The surface this binder covers is largely helical, with hydrophobic patches set among polar and charged side chains. It belongs to a tetratricopeptide repeat-containing protein from Bacteroidota, and the binder is an 83-residue minibinder.

Target sequence: MCKLKQTMKKFFILIILAFGSNNIQAQKTISLEAEGNLESPNPCECVELSKITNEHNPADILIGMGKCIEQKEFEKAAKLFAIAGVYGRYDSYRVKDKSAHQALLVLQQNILMNISEEDKKEMISSLDNLFVRGSEALRTVCQSIQEVGIPKYYPKYMIQHGIQAFIEKDGNGLIEDFNSEESWNLTLKNYLHCGE

Starting binder: MVRFRVKKGILEIVFDGDAYEDAPEKLKHLLDPVSYVEKIELTQEELDKLVEAIRERIKENGLEDKAEVEMDEDGTITVFPKD

This is the structural model for those sequences.
């Protein structure tokens, strides 16, 4: 779902308005997309978590997850799902535009809509096996993600996904006085239950 | 795919499909965004800027002769086809 516009399906924000004359059948869809929306500048291969760096954004990581699913490496895919989820949730804490916070879900949906039902079942099973509170598997993933560390990338993929990408001209799209350490720890605790 | 709809000054976010429809209930929190916002109230300034942005994108894509955007008094934005 990451895009290079000439080699990937378009991912875009649509505005559909129904009822100028109460004639729903005449409505057309106009595709609007901000530059950098859902962009993957450094797409991953199907790799172990130890190869992920904090310069990889969720789009980069989820491409790697998709490749793992294609290769039937569902345990690797589940671990990449986990770190992409942590990064996307952390980015939602720092991105001012709430309409942009759905970017992670869109990235996940675009990959998972294109796989077989059998692969989807295997992926769900691997997530179910990994995300067991108190398990050694989850504790190990938590440690690995903590070693990768807090994102160092600028979350352009999310900022350009929201409505403010079309109307806001000032600022960098991030909230002021953001507490990165607090939000990082909160994300690990609430999303993965790290430390339990 | 995400779609936006603006009605009475409210931006509605509409998703097509649910890839995790069959997921066990205990795993569904992994699929939720941190702030799941389906509806966002826009200010008049934001509505005006959005209309302008839509008009610019219509122009940039060469669609000036195929589509037109309007906003009514209650803050509903409508895109009309042209013949």
């Amino acid at each position: 779902m990451c895009k290079l516009k000439q080699t990937m399906k378009k991912f875009f924000i649509l505005i559909i308005l129904a009822f100028g004359s109460n004639n729903i059948q005449a409505q057309k869809t106009i595709s609007l997309e901000a530059e950098g929306n859902l962009e993957s500048p450094n797409p991953c291969e199907c790799v172990e978590l130890s190869k992920i760096t904090n310069e990889h954004n969720p789009a980069d990581i989820l491409i790697g997850m998709g490749k793992c699913i294609e290769q039937k490496e569902f345990e690797k895919a589940a671990k990449l799902f986990a770190i992409a989820g942590v990064y996307g949730r952390y980015d939602s804490y720092r991105v001012k535009d709430k309409s942009a916070h759905q970017a992670l879900l869109v990235l996940q949906q675009n990959i998972l809509m294109n796989i077989s039902e059998e692969d989807k079942k295997e992926m769900i099973s691997s997530l179910d096996n990994l995300f067991v509170r108190g398990s050694e598997a989850l504790r190990t993933v938590c440690q690995s993600i903590q070693e990768v560390g807090i994102p160092k990338y600028y979350p352009k993929y999310m900022i350009q996904h929201g409505i403010q990408a079309f109307i806001e001209k000032d600022g960098n799209g991030l909230i002021e006085d953001f507490n990165s350490e607090e939000s990082w720890n909160l994300t690990l605790k609430n999303y993965l239950h790290c430390g339990e | 795919m995400v779609r936006f709809r603006v009605k009475k000054g409210i931006l509605e976010i509409v998703f097509d499909g649910d890839a995790y429809e069959d997921a066990p209930e205990k795993l569904k929190h992994l699929l939720d965004p941190v702030s799941y916002v389906e509806k966002i109230e826009l200010t008049q300034e934001e509505l005006d800027k959005l209309v302008e942005a839509i008009r610019e994108r219509i122009k940039e894509n060469g669609l000036e002769d195929k589509a037109e955007v309007e906003m009514d008094e209650d803050g509903t934005i409508t895109v009309f086809p042209k013949d």

Nothing here is assayed: every structure and every effect on binding is a model's prediction. Each trial alters the parent, the best design so far. Residues are the binder's unless marked as the target's.

Trial 1. How does F4->I/V6->G fare against the target, compared with the parent?

Prediction: It fares worse. In the parent's first strand, F4 makes a backbone hydrogen bond with target I16, and V6 grazes target L17. The variant cannot be placed reliably. Glycine may loosen the strand, but neither substitution is tested alone.

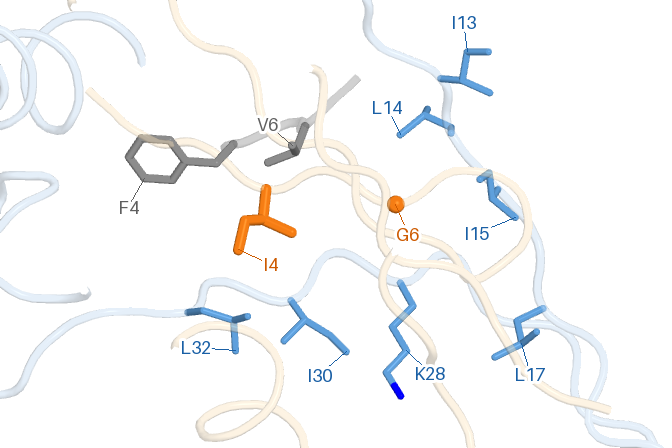
F4->I/V6->G near target L14, L17 and I30, with old side chains gray, new ones orange and target residues blue. The close-ups each come from a single predicted structure, whose polar contacts are dashed; the discussion ignores those that don't recur across predictions.

Trial 2. Does D16->N/S35->P help or harm binding?

Prediction: It harms binding. D16 has no lasting contact, while S35 hydrogen-bonds to target H101. Proline lacks serine's hydroxyl and restricts the loop, a possible cause, though the variant's pose is too uncertain to tell.

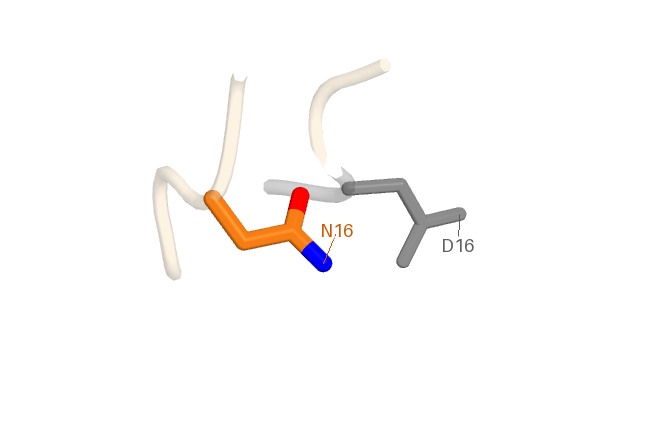
D16->N laid onto the parent's pose, with no target residue near enough to draw.

Trial 3. Is binding increased, decreased or unchanged by F15->L/L27->V?

Prediction: Decreased. Loop residue F15 rests on target L105, and L27, in the first helix, on target L127 and D128. No dependable pose emerges afterward. Both replacements are hydrophobic but smaller, so they may fall short of these surfaces.

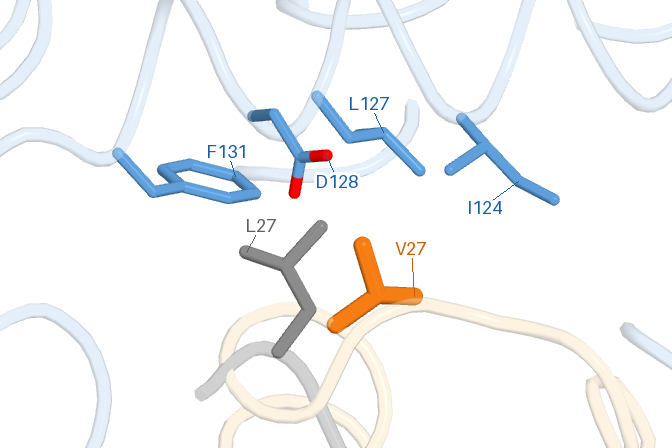
L27->V beside target I124, L127, D128 and F131.

Trial 4. How does R3->Q/A19->V/K26->R compare with the parent?

Prediction: It fares better and becomes the parent. Q3 keeps the old contact with target L14. In its loop, V19 extends alanine's contact with target Q109 to target L112 and M113, good partners for a larger hydrophobic group. R26 retains the salt bridge to target D128 and adds hydrogen bonds to the backbone of target D128 and F131. Either gain could contribute.

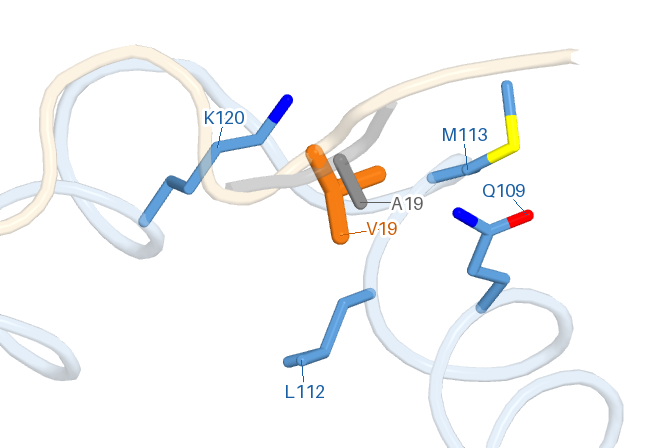
A19->V with target Q109, L112, M113 and K120.

Trial 5. Put plainly, does L27->N/H29->V help or harm?

Prediction: It harms binding. L27 lies against target L127, D128 and F131, whereas N27, in a shifted pose, only brushes other residues. V29 exchanges histidine's hydrogen bonds to target R89, Y191 and H193 for packing against target F81 and F131, and R26 loses its salt bridge. The new packing apparently cannot repay these losses along the first helix.

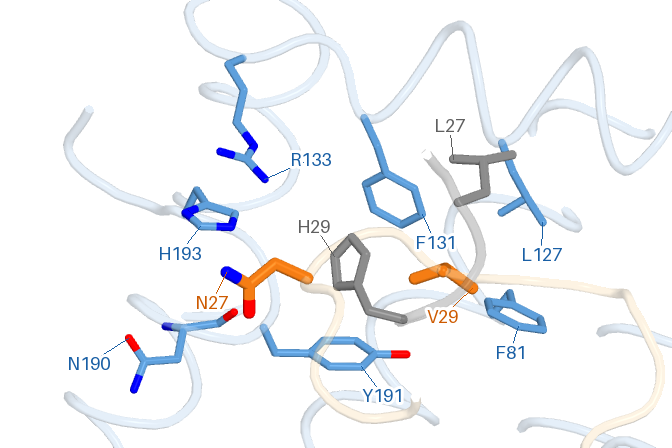
L27->N/H29->V near target F81, L127, F131 and Y191, with the parent laid onto the variant's pose.

Trial 6. Does L11->R/L30->R leave binding increased, decreased or unchanged?

Prediction: Greatly decreased. L11, in the second strand, meets target I163, and L30, in the first helix, meets target F131 and Y191. The variant has no trustworthy pose. Burying charge against such hydrophobic partners is probably costly, at either site or both.

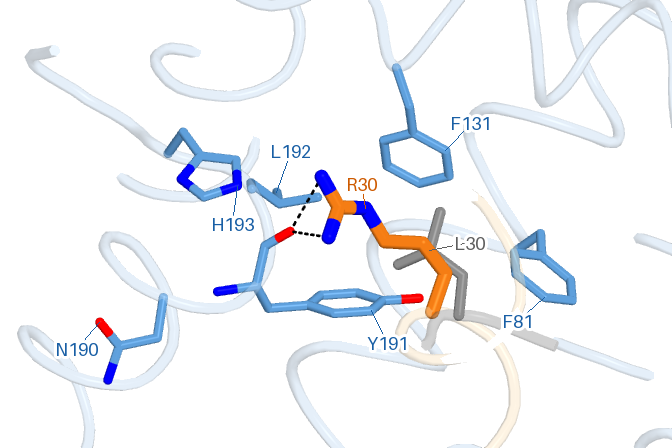
L30->R among target F81, F131 and Y191.

Trial 7. How does V2->M/G17->A fare beside the parent?

Prediction: It fares worse. V2 touches target Q102 and V106, but M2 keeps only the latter. Loop position 17 skims target Q109 before and after. Flexible methionine may fit less snugly, though such small contact changes explain little.

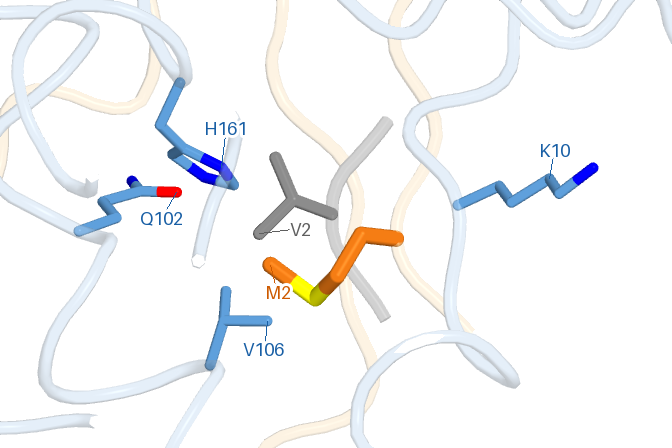
V2->M with target K10, Q102, V106 and H161.

Trial 8. Is L11->G/E46->A a help or a harm to binding?

Prediction: A harm. Glycine removes the side chain that covers target I163, and alanine removes a second-helix carboxylate that hydrogen-bonds to target Q164. Either loss could matter, and the variant's placement is unresolved.

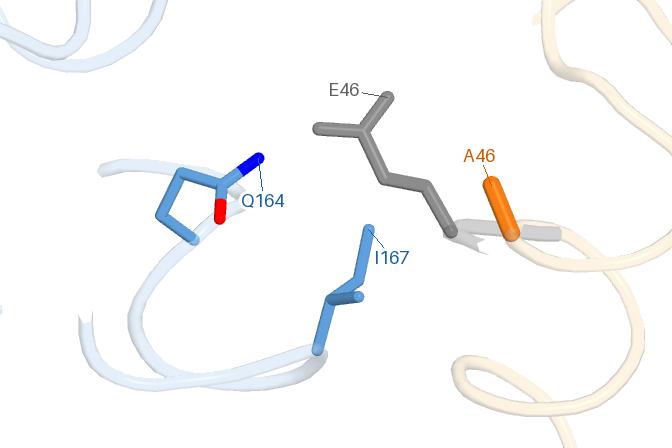
E46->A beside target Q164 and I167.

Trial 9. With R5->W, is binding increased, decreased or unchanged?

Prediction: Decreased. R5 leans on target I16, while W5 merely grazes target L17. V2 also loses target V106, and F4 loses target I163, suggesting that the bulky ring unsettles the first strand.

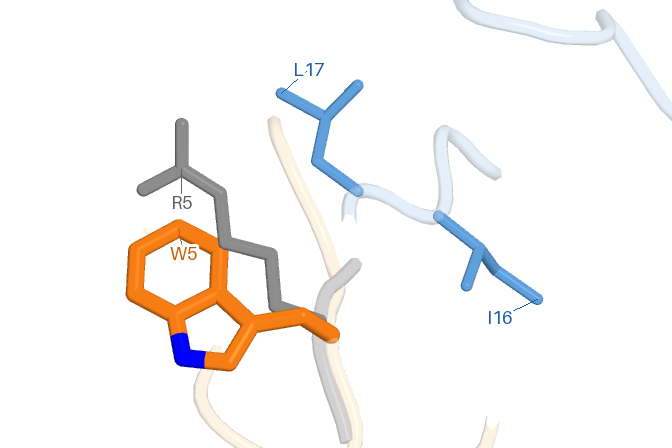
R5->W beside target I16 and L17.

Trial 10. How does L30->I/A67->K measure up to the parent?

Prediction: It fares better and is carried forward. Binder I30 preserves leucine's packing against target F131 and Y191, with a backbone hydrogen bond to the latter. In the fourth strand, A67 scarcely reaches target I30, but the longer K67 hydrogen-bonds to the backbone of target T29. The benefit may come from hydrophobic fit, polar reach or both.

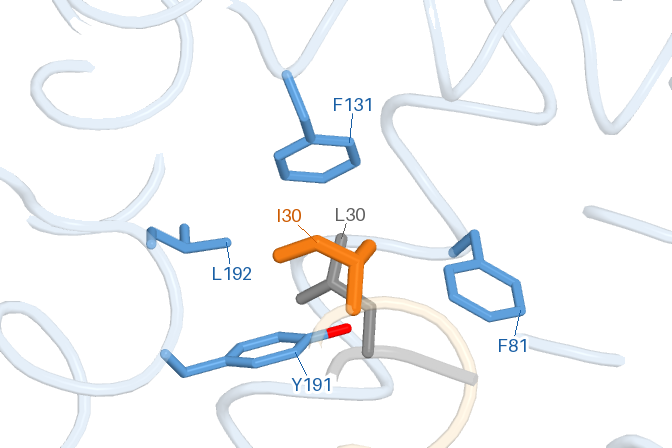
L30->I with target F81, F131, Y191 and L192.

Trial 11. Does V2->L help or harm binding?

Prediction: It helps, giving a new parent. The pose shifts, and position 2 leaves target Q102 and V106 for target H161, G162 and I163. Backbone hydrogen bonds now join L2 to target L32 and F4 to target I30, as neighboring strands pair in a sheet. Leucine's shape seems to support this pairing, which may outweigh losses such as the bond from K67 to target T29.

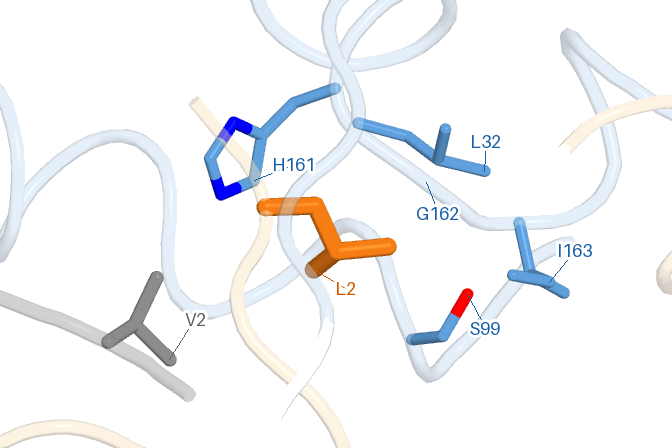
V2->L near target L32, H161, G162 and I163, with the parent laid onto the variant's pose.

Trial 12. Is binding increased, decreased or unchanged after S35->E/N61->Q?

Prediction: Increased, and both substitutions are kept. Neither old residue holds a steady contact in this parent. E35 lightly touches target R89 and H101, while Q61, in the second helix, stays unengaged. Nearby, P33, V34 and Y36 gain packing against target G85, S92 and L105, respectively. Attraction between glutamate and arginine might settle this loop, but that effect is not isolated.

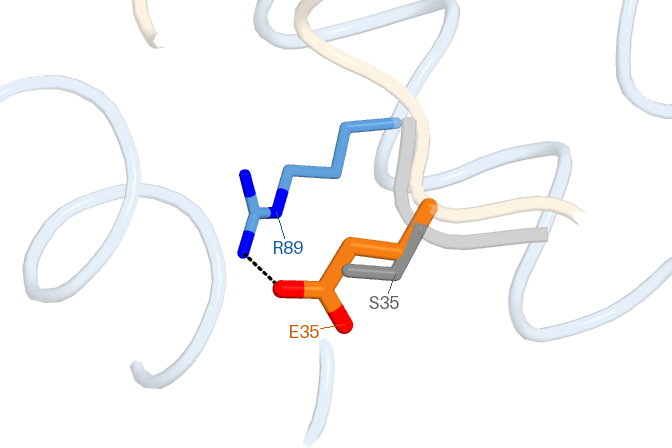
S35->E beside target R89.

Trial 13. How does L50->F/P81->Y fare relative to the parent?

Prediction: It fares worse. In the second helix, F50 adds target L32, I163 and F166 to leucine's contact with target I167. Position 81, previously free, pairs its backbone with target Q25. However, L2, R5 and L27 lose packing against target G162, T29 and L127, respectively, so the larger rings may gain locally at the expense of overall fit.

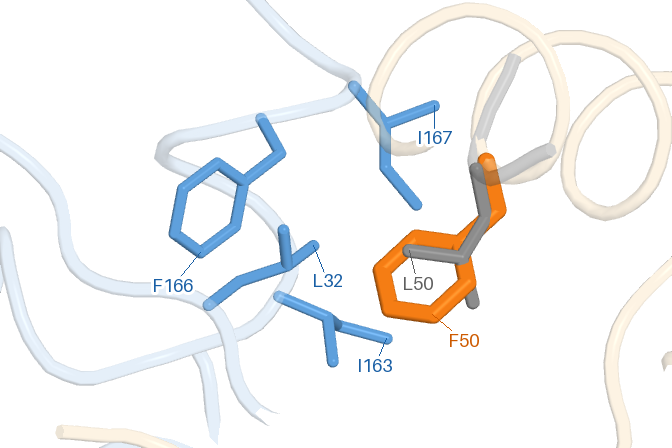
L50->F among target L32, I163, F166 and I167.

Trial 14. Does M1->H/I13->N help binding or harm it?

Prediction: Neither, really, so the parent stays. M1 lies against target S31 and E33, while H1 keeps the latter and hydrogen-bonds to it. In the second strand, N13 replaces isoleucine's packing against target S99 and Q102 with hydrogen bonds to both. These polar partners may make the trade roughly even.

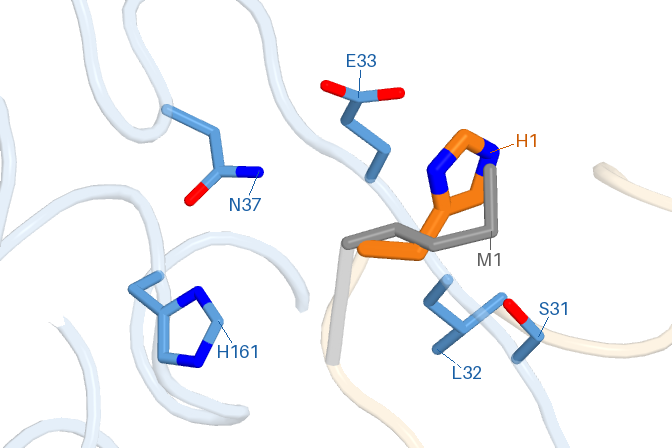
M1->H near target S31, L32 and E33.

Trial 15. Does I13->N/L42->F/A53->L increase binding, decrease it or leave it unchanged?

Prediction: Binding decreases sharply. The pose moves, and position 13 leaves target S99 and Q102 to hydrogen-bond with target Q109. Loop position 42 stays on target I163, while helical position 53 slides from target F166 to I167. L2 loses its pairing with target L32. Since I13->N is tolerated in trial 14, added bulk at 42 or 53, or the combination, is the likelier cause.

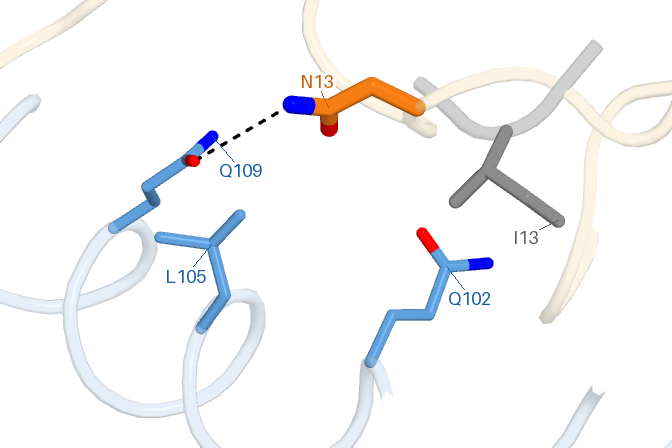
I13->N near target Q102, L105 and Q109, with the parent laid onto the variant's pose.

Trial 16. How does F4->S/P81->V fare compared with the parent?

Prediction: It fares worse. F4 pairs with target I30 and covers target I30 and L32, whereas S4, in an altered pose, only skims target residues 13 to 16. V81 gains contact with target Q27 and K28, but L2 loses its backbone pairing. The phenylalanine ring may help hold the strands together.

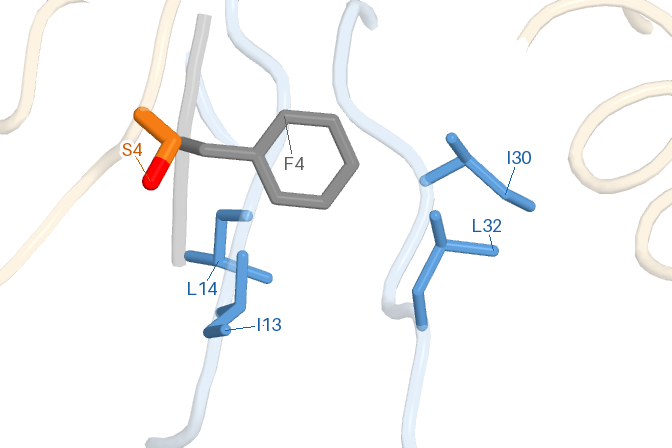
F4->S with target I13, L14, I30 and L32.

The best design overall comes from trial 12 and is predicted to bind far better than the start. It carries V2->L/R3->Q/A19->V/K26->R/L30->I/S35->E/N61->Q/A67->K.

Final binder: MLQFRVKKGILEIVFDGDVYEDAPERLKHILDPVEYVEKIELTQEELDKLVEAIRERIKEQGLEDKKEVEMDEDGTITVFPKD

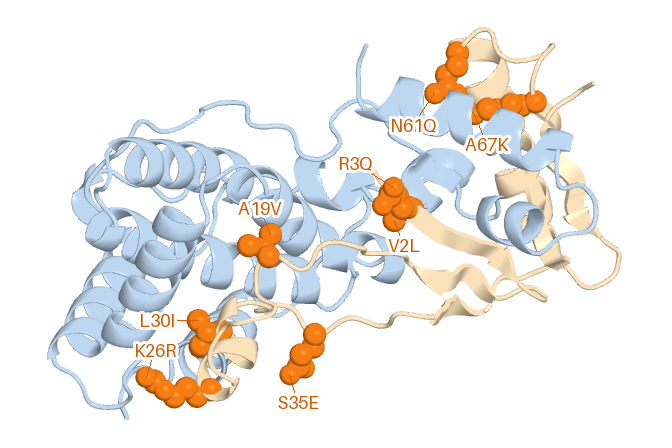
The final complex, with the target pale blue, the binder pale orange and side chains that differ from the start as orange spheres.

The predictions favor a binder whose first strand pairs with target I30 to L32, with leucine at 2 and phenylalanine at 4. V2->L is the only gain tested alone. They also favor hydrophobic side chains on the target's nonpolar patches: L11 on target I163, F15 on target L105, V19 on target L112 and M113, L27 on target L127, and binder I30 on target F131 and Y191. Polar support comes from R26 opposite target D128, E46 at target Q164 and perhaps E35 near target R89.

The warnings come mostly from combined substitutions and are therefore tentative. The predictions disfavor arginine at 11 or 30, smaller side chains at 4, 11, 15 or 27, proline at 35, and extra bulk at 5, 42, 50 or 53. Above all, they discourage new contacts that come at the cost of the strand pairing or the existing hydrophobic fit.